# Mutational analysis of a minibinder against Coil containing protein

The target is Coil containing protein.

Target sequence: MAIKTLNKYRDSKGEEHLIAEMKTAKLTKAYQSNFAKLKTVKRAIKVKGYANPVQERRVKELDLVVKSLKAELVIRNPFDLDGILNHGI

Starting binder sequence: SEKEKEALKNKLKKLVKAYIKARKAGDKAEIERVMAQLDQAMDEAFDYLDENGLLDEGAEIEPELQSILTIVFKIMINYDSDDFAFFSN

In silico complex, binder last:
């Protein structure tokens, strides 16, 4: 079975981008935004106790988007812990 | 509210500092404790963003909060990489 990831991302303005070609700053904001949206929808479902069909579709779509954006971020700059550890905040 | 935002920023900053200290010490138990607290604090952050209409990637988040969130996301991505079971047999 093929592992499904997206090669395109549609931003909040409706513009399509090839994930591999997105600038890292935009890719990072897109990841953060969609991650936050996914967690927020999942928590709303948990509070309500069930997901309606719209929420089910939204969770599946967001999960795929988040995983696809994360995968590209990991490839490019998986981790800059040395900077964080050496300089702090 | 501004009080809620400032409290959130301060909580996240303290947790990032605790994470840095725990990582430098190699204290796995403390790393796990801090990461659980970061996960909870990020839920609070996402609630704040959602309540204020700031979840979209084009939203203008106050710069200090945006910087802190980006650092926390980097920490979370790093933690997931260190915890991937398929690499630790």
């Amino acid at each position: 079975m093929a592992i499904k990831t997206l090669n395109k991302y549609r931003d909040s303005k409706g513009e399509e981008h090839l994930i591999a070609e997105m600038k890292t700053a935009k890719l990072t904001k897109a990841y953060q935004s969609n991650f936050a949206k996914l967690k927020t929808v999942k928590r709303a479902i948990k509070v309500k106790g069930y997901a309606n069909p719209v929420q089910e579709r939204r969770v599946k779509e967001l999960d795929l988007v988040v995983k696809s954006l994360k995968a590209e971020l990991v490839i490019r700059n998986p981790f800059d812990l040395d900077g964080i550890l050496n300089h702090g905040i | 509210s501004e009080k809620e935002k400032e409290a959130l920023k301060n909580k996240l900053k303290k947790l990032v500092k605790a994470y840095i200290k725990a990582r430098k010490a190699g204290d796995k138990a403390e790393i796990e404790r801090v990461m659980a607290q970061l996960d909870q604090a990020m839920d609070e952050a996402f609630d704040y963003l959602d309540e204020n209409g700031l979840l979209d990637e084009g939203a203008e988040i106050e710069p200090e909060l945006q910087s802190i969130l980006t650092i926390v996301f980097k920490i979370m991505i790093n933690y997931d990489s260190d915890d991937f079971a398929f690499f630790s047999n």

All structures and binding effects described here are computed predictions, not measurements.

## Trial 1. K74F

As long as K74F is included, the binder is predicted to outbind its parent, the starting design. In binder helix 3, Lys74 rests against target Ile84, whereas Phe74 reaches target Thr28, Leu73, Pro78 and Phe79. Binder Ile71 also gains contact with target Phe79. An aromatic ring probably suits this largely nonpolar patch better than a charged side chain. The variant becomes the parent.

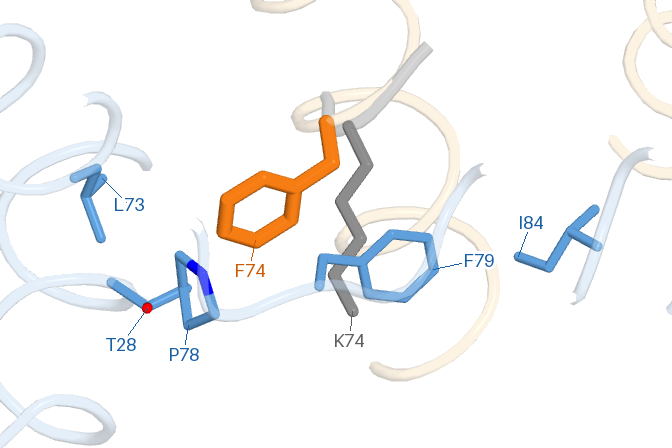
K74F near target Thr28, Leu73, Pro78, Phe79 and Ile84, with the old side chain gray, the new one orange and target residues blue. Here and below, any dashes link polar atoms that lie close in one sampled model; a bond that most other predictions lack is treated as absent in the text.

## Trial 2. D47N+E57K

Given D47N+E57K, the model expects greatly diminished binding, and the parent stays. Binder Asp47 (helix 2) and Glu57 (loop) form salt bridges with target Arg43 and Lys26, respectively. Neutralizing one acid and reversing the other plausibly spoils this charge pairing, but the variant cannot be placed reliably and neither mutation is isolated.

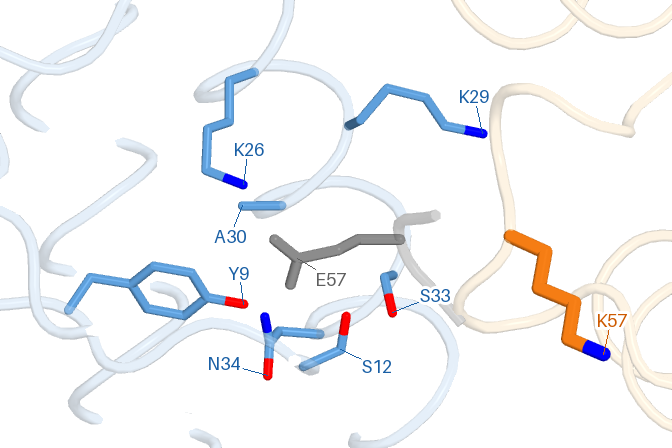
E57K overlaid on the parent's pose, near target Tyr9, Ser12, Lys26 and Ser33.

## Trial 3. A59F+M76L

Per the model, A59F+M76L probably impairs recognition severely, so both are dropped. Binder loop residue Ala59 hydrogen-bonds through its backbone to target Lys29, and Met76 in binder helix 3 meets target Phe35 in the starting complex. No dependable binding arrangement emerges, leaving the cause unresolved.

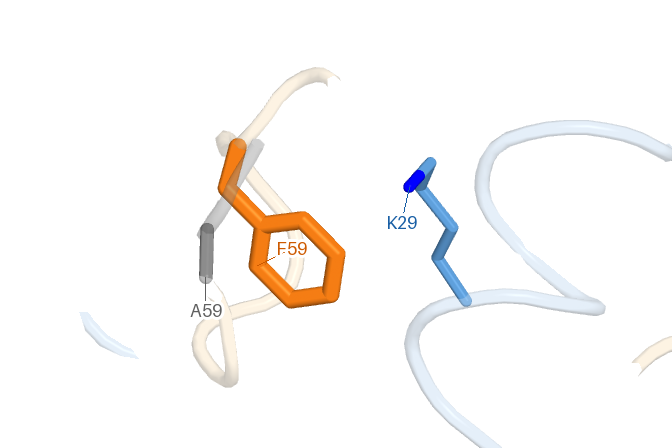
A59F with target Lys29.

## Trial 4. I61N

Variant I61N behaves in the model as a badly compromised binder and is discarded. Either residue at this binder loop position only grazes target Lys29. Elsewhere, binder Leu55 gains contact with target Ala36, but binder Ile20 leaves target Ile84, and binder Asp56 and Glu57 lose hydrogen bonds to target Ser12 and Ser33. Isoleucine may help hold the loop in shape.

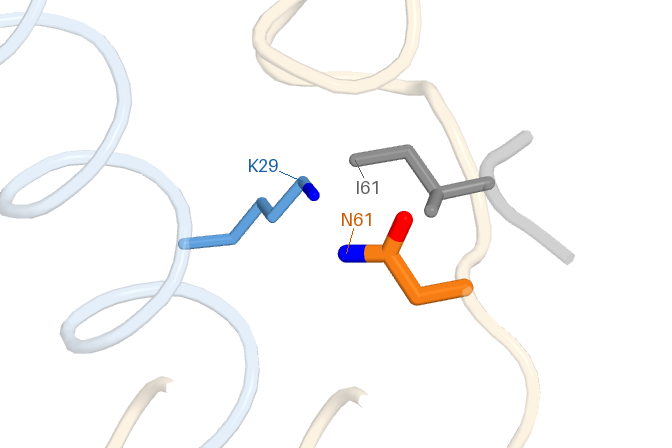
I61N with target Lys29.

## Trial 5. D80Q

With D80Q included, the binder is expected to underperform the parent, which is retained. Asp80 in binder helix 3 forms a salt bridge with target Lys70, which neutral glutamine merely brushes. Binder Phe74 also loses contact with target Thr28. The negative charge appears useful here.

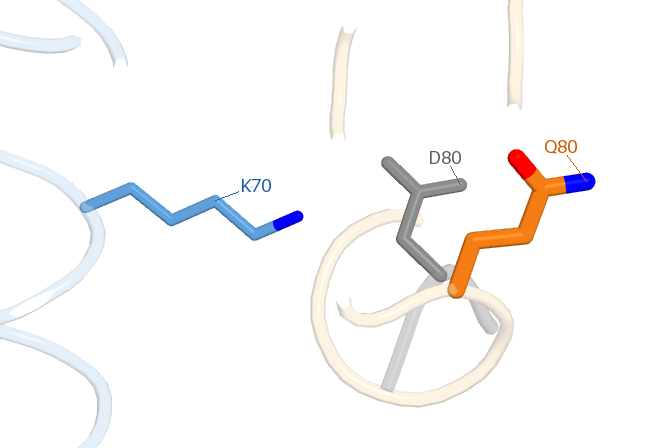
D80Q with target Lys70.

## Trial 6. A45V+F74Y

Given A45V+F74Y, the model expects diminished binding, and neither is kept. Position 45 in binder helix 2 has no lasting target contact with either residue. Binder Tyr74 retains target Pro78 and Phe79 but loses Thr28 and Leu73, while binder Ile71 leaves target Phe79. The added hydroxyl may fit this patch poorly, although A45V could also contribute.

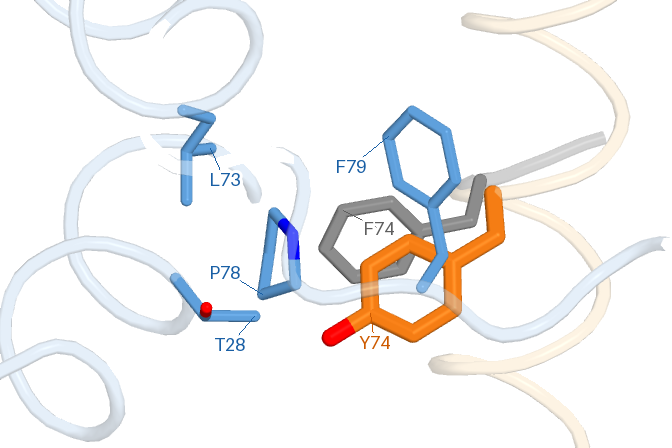
F74Y with target Thr28, Leu73, Pro78 and Phe79.

## Trial 7. I71F

Per the model, I71F probably weakens recognition sharply, and the parent stands. In binder helix 3, Ile71 lies against target Phe79, whereas Phe71 meets target Ile84 instead. The larger ring may not fit where isoleucine sits.

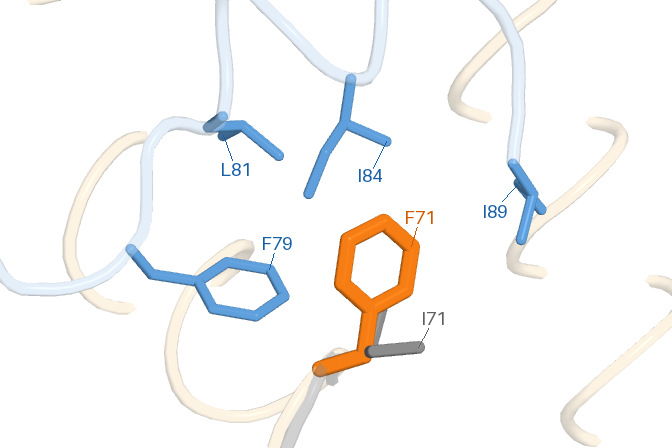
I71F with target Phe79, Leu81, Ile84 and Ile89.

## Trial 8. K24L

Variant K24L is modelled as a much poorer binder and is set aside. Lys24 in binder helix 1 hydrogen-bonds to the backbone of target Leu85. Leucine has no side-chain donor and makes no persistent contact, which may explain the decline. Binder Ile77 also loses contact with target Lys70.

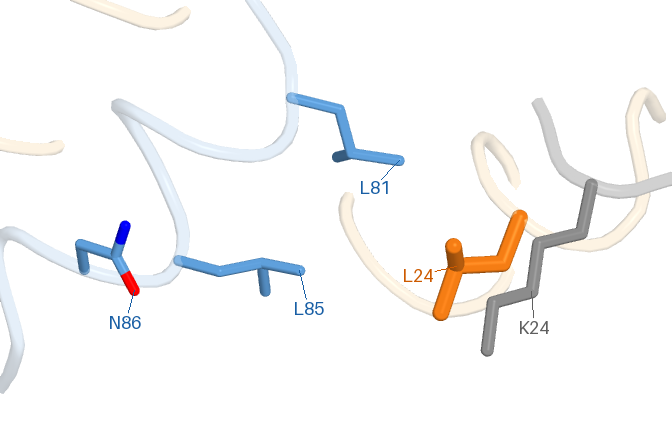
K24L with target Leu81, Leu85 and Asn86.

## Trial 9. D43H

As long as D43H is present, the binder is predicted to fall far behind the parent, which remains. Asp43 in binder helix 2 forms salt bridges with target Lys39 and Arg43, whereas histidine scarcely reaches the arginine. Binder Asp39 also loses its bridge to target Lys39, and binder Asp56 its hydrogen bond to target Ser12. This basic patch seems to favor a carboxylate over a mostly neutral ring.

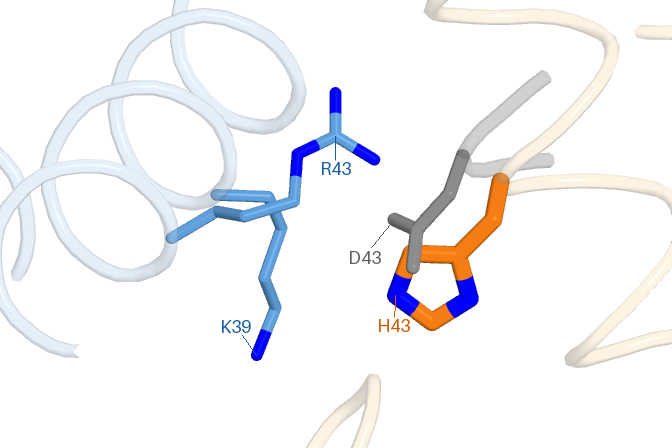
D43H with target Lys39 and Arg43.

## Trial 10. K24W

Given K24W, the model expects much weaker binding, so binder Lys24 stays. Tryptophan gives up the hydrogen bond to the target backbone and only skims target Leu85 and Asn86. Binder Ile20 and Phe74 lose contact with target Ile84 and Thr28, respectively. As with leucine, hydrophobic bulk appears a poor substitute for a flexible amine.

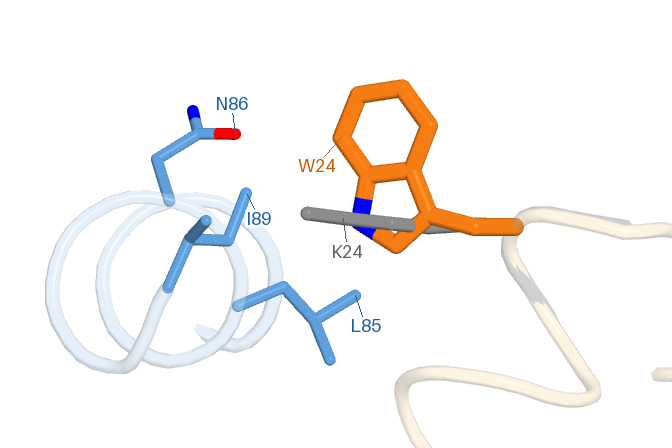
K24W with target Leu85, Asn86 and Ile89.

## Trial 11. D82Q

Per the model, D82Q probably enhances recognition of the target, and it joins K74F in the parent. Neither aspartate nor glutamine at this site in binder helix 3 contacts the target consistently. The mutation removes a negative charge, but the contacts do not explain the gain.

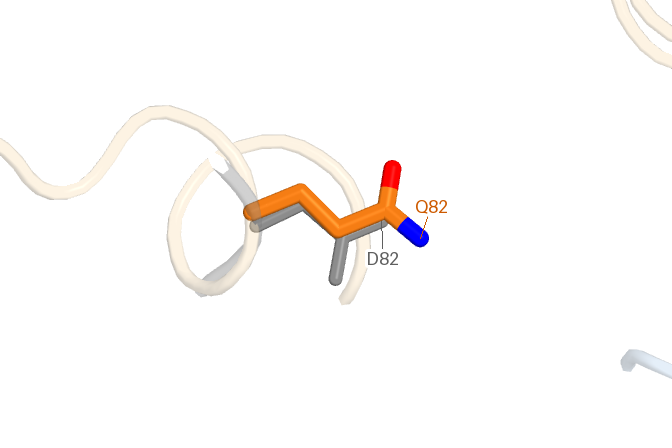
D82Q, with no target residue near enough to draw.

## Trial 12. K13W

Variant K13W behaves computationally as a severely compromised binder and is not kept. In binder helix 1, both lysine and tryptophan lie against target Ile89, so the contacts leave the loss unexplained.

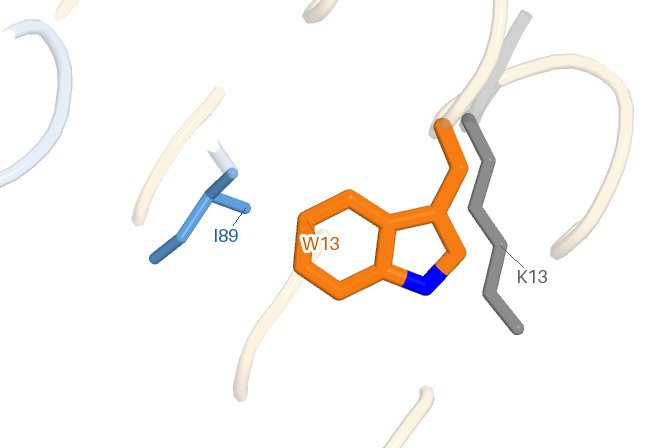
K13W with target Ile89.

## Trial 13. V16P

With V16P included, the binder is expected to trail the parent by a wide margin, and the mutation is dropped. Val16 in binder helix 1 touches target Ile89, a contact proline does not maintain. Binder Asp43 also loses its backbone hydrogen bond to target Arg43. Proline lacks a backbone amide hydrogen and probably distorts the helix.

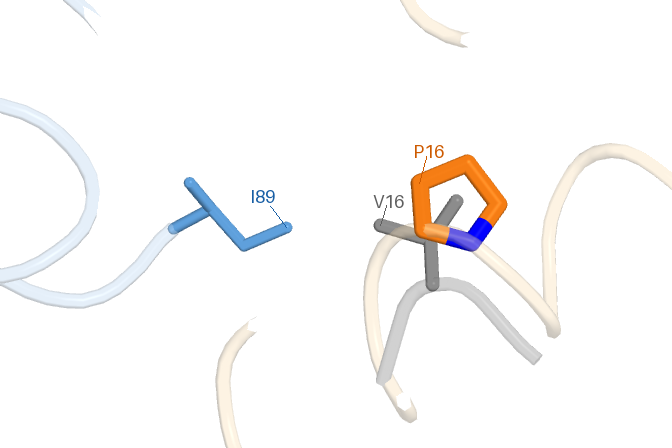
V16P with target Ile89.

## Trial 14. K24F+E57F

Given K24F+E57F, the model expects sharply reduced binding, leaving the parent unchanged. In this parent, binder Lys24 only brushes target Leu85 and Asn86, while binder Glu57 hydrogen-bonds to target Tyr9 and pairs with target Lys26. A phenyl ring can make neither polar interaction, but without a reliable complex or a test of each mutation alone, the loss cannot be apportioned.

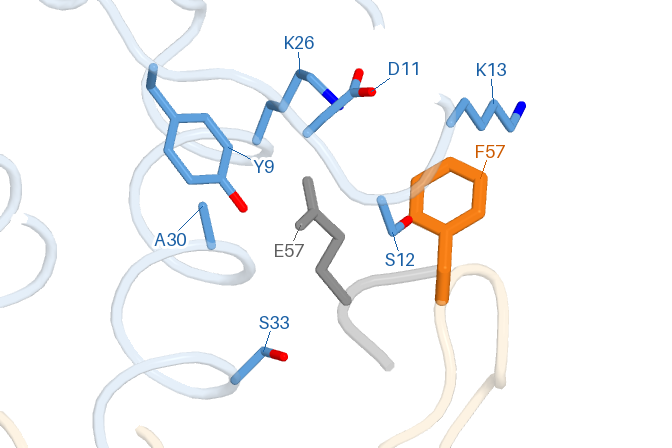
E57F overlaid on the parent's pose, near target Tyr9, Asp11, Ser12 and Lys26.

## Trial 15. E57N+T70L

Per the model, E57N+T70L probably impairs recognition greatly, and both are discarded. Asparagine shortens and neutralizes binder residue 57, while leucine in binder helix 3 removes the Thr70 hydroxyl, the likely source of a hydrogen bond to target Gln32. Either could matter, as the variant's placement on the target is uncertain.

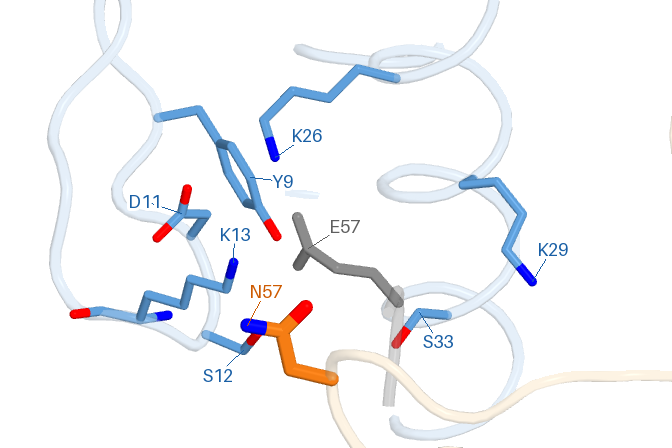
E57N overlaid on the parent's pose, near target Tyr9, Asp11, Ser12 and Lys26.

## Trial 16. A59E+L69I

Variant A59E+L69I behaves in the model as an improved binder and becomes the parent. Binder Glu59 keeps alanine's backbone hydrogen bond to target Lys29. In binder helix 3, Ile69 lightly touches target Gln32, where leucine has no stable contact. Binder Asp56 loses its hydrogen bond to target Ser12. An acid near a lysine may help, but the contacts offer no clear explanation and neither mutation can be credited alone.

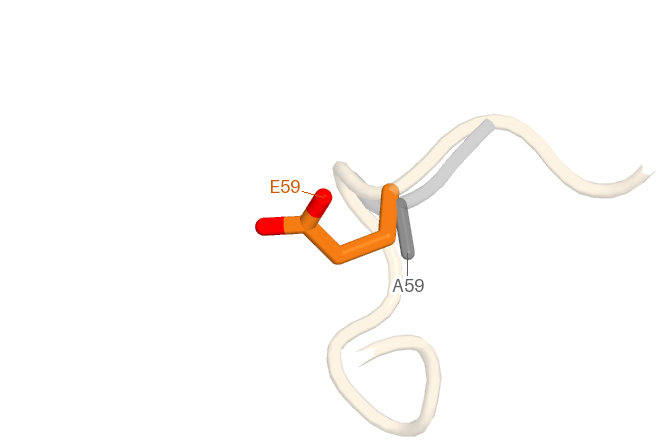
A59E, with no target residue near enough to draw.

## Trial 17. E57D

As long as E57D is included, the binder is predicted to track the parent closely, and the parent is retained. Binder Asp57 keeps hydrogen bonds to target Tyr9 and Ser33 but loses the salt bridge to target Lys26 and some packing. New hydrogen bonding to target Ser12 and less charge crowding with target Asp11 may compensate.

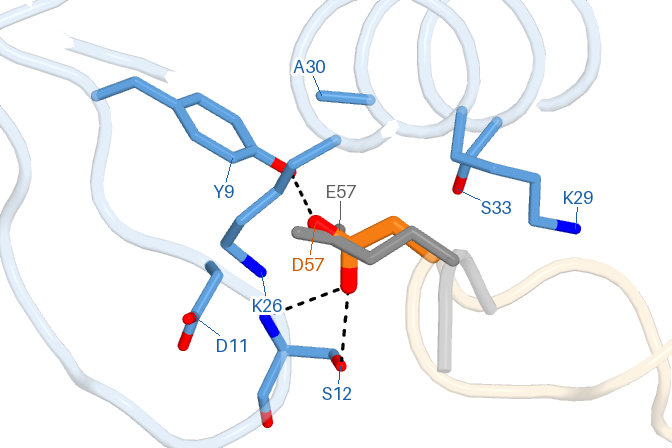
E57D with target Tyr9, Asp11, Ser12, Lys26 and Ser33.

## Trial 18. I77V

Given I77V, the model expects greatly diminished binding, so the parent stays. In binder helix 3, the shorter valine keeps target Tyr31 but exchanges target Lys70 for Phe79. Binder Ile71 leaves target Phe79, and binder Lys17 leaves target Ile89. Binder Glu57 loses its bridge to target Lys26 while gaining a hydrogen bond to the backbone of target Ser12. These scattered changes suggest a shift in how the binder sits.

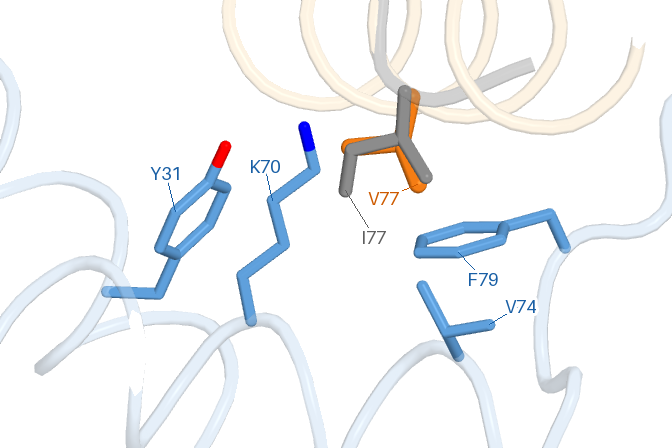
I77V with target Tyr31, Lys70, Val74 and Phe79.

## Best design and target preferences

The best design carries A59E+L69I+K74F+D82Q. It is predicted to bind far better than the starting design, with a confidently modelled interface.

Final binder sequence: SEKEKEALKNKLKKLVKAYIKARKAGDKAEIERVMAQLDQAMDEAFDYLDENGLLDEGEEIEPELQSIITIVFFIMINYDSQDFAFFSN

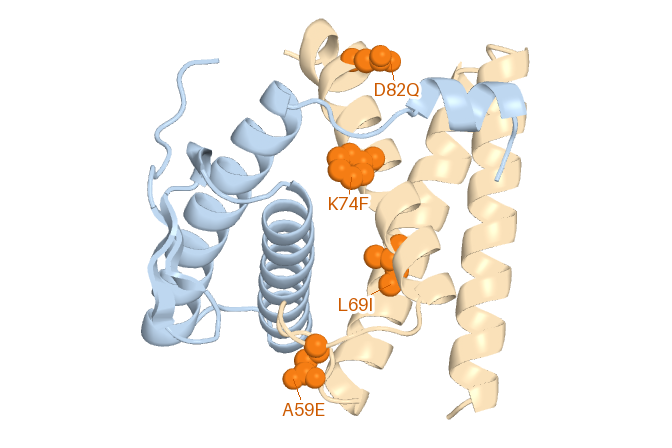
The whole final complex, with the target pale blue, the binder pale orange and side chains that differ from the start as orange spheres.

The predictions favor closely fitted nonpolar side chains in binder helix 3: Phe74 against target Thr28, Pro78 and Phe79, flanked by isoleucines at binder positions 71 and 77. Binder Val16 and Ile20 cover the target's hydrophobic C-terminal segment. Binder Phe46 and Phe73, which are not varied, meet target Phe35.

Around this core, the predictions favor acids facing the target's basic residues, notably binder Asp43 opposite target Lys39 and Arg43, and binder Asp80 opposite target Lys70. Binder position 57 accepts glutamate or aspartate; other residues there fare poorly, though only paired mutations test them. Lysine is preferred at binder position 24, where it can hydrogen-bond to the target backbone. Binder Gln82 and the Glu59 and Ile69 pair are also favored, for unclear reasons.

In the binder, the predictions argue against removing interfacial acids, putting proline at position 16, adding aromatic bulk at 13, 24 or 71, shortening Ile77, or replacing Ile61 with a polar residue such as asparagine.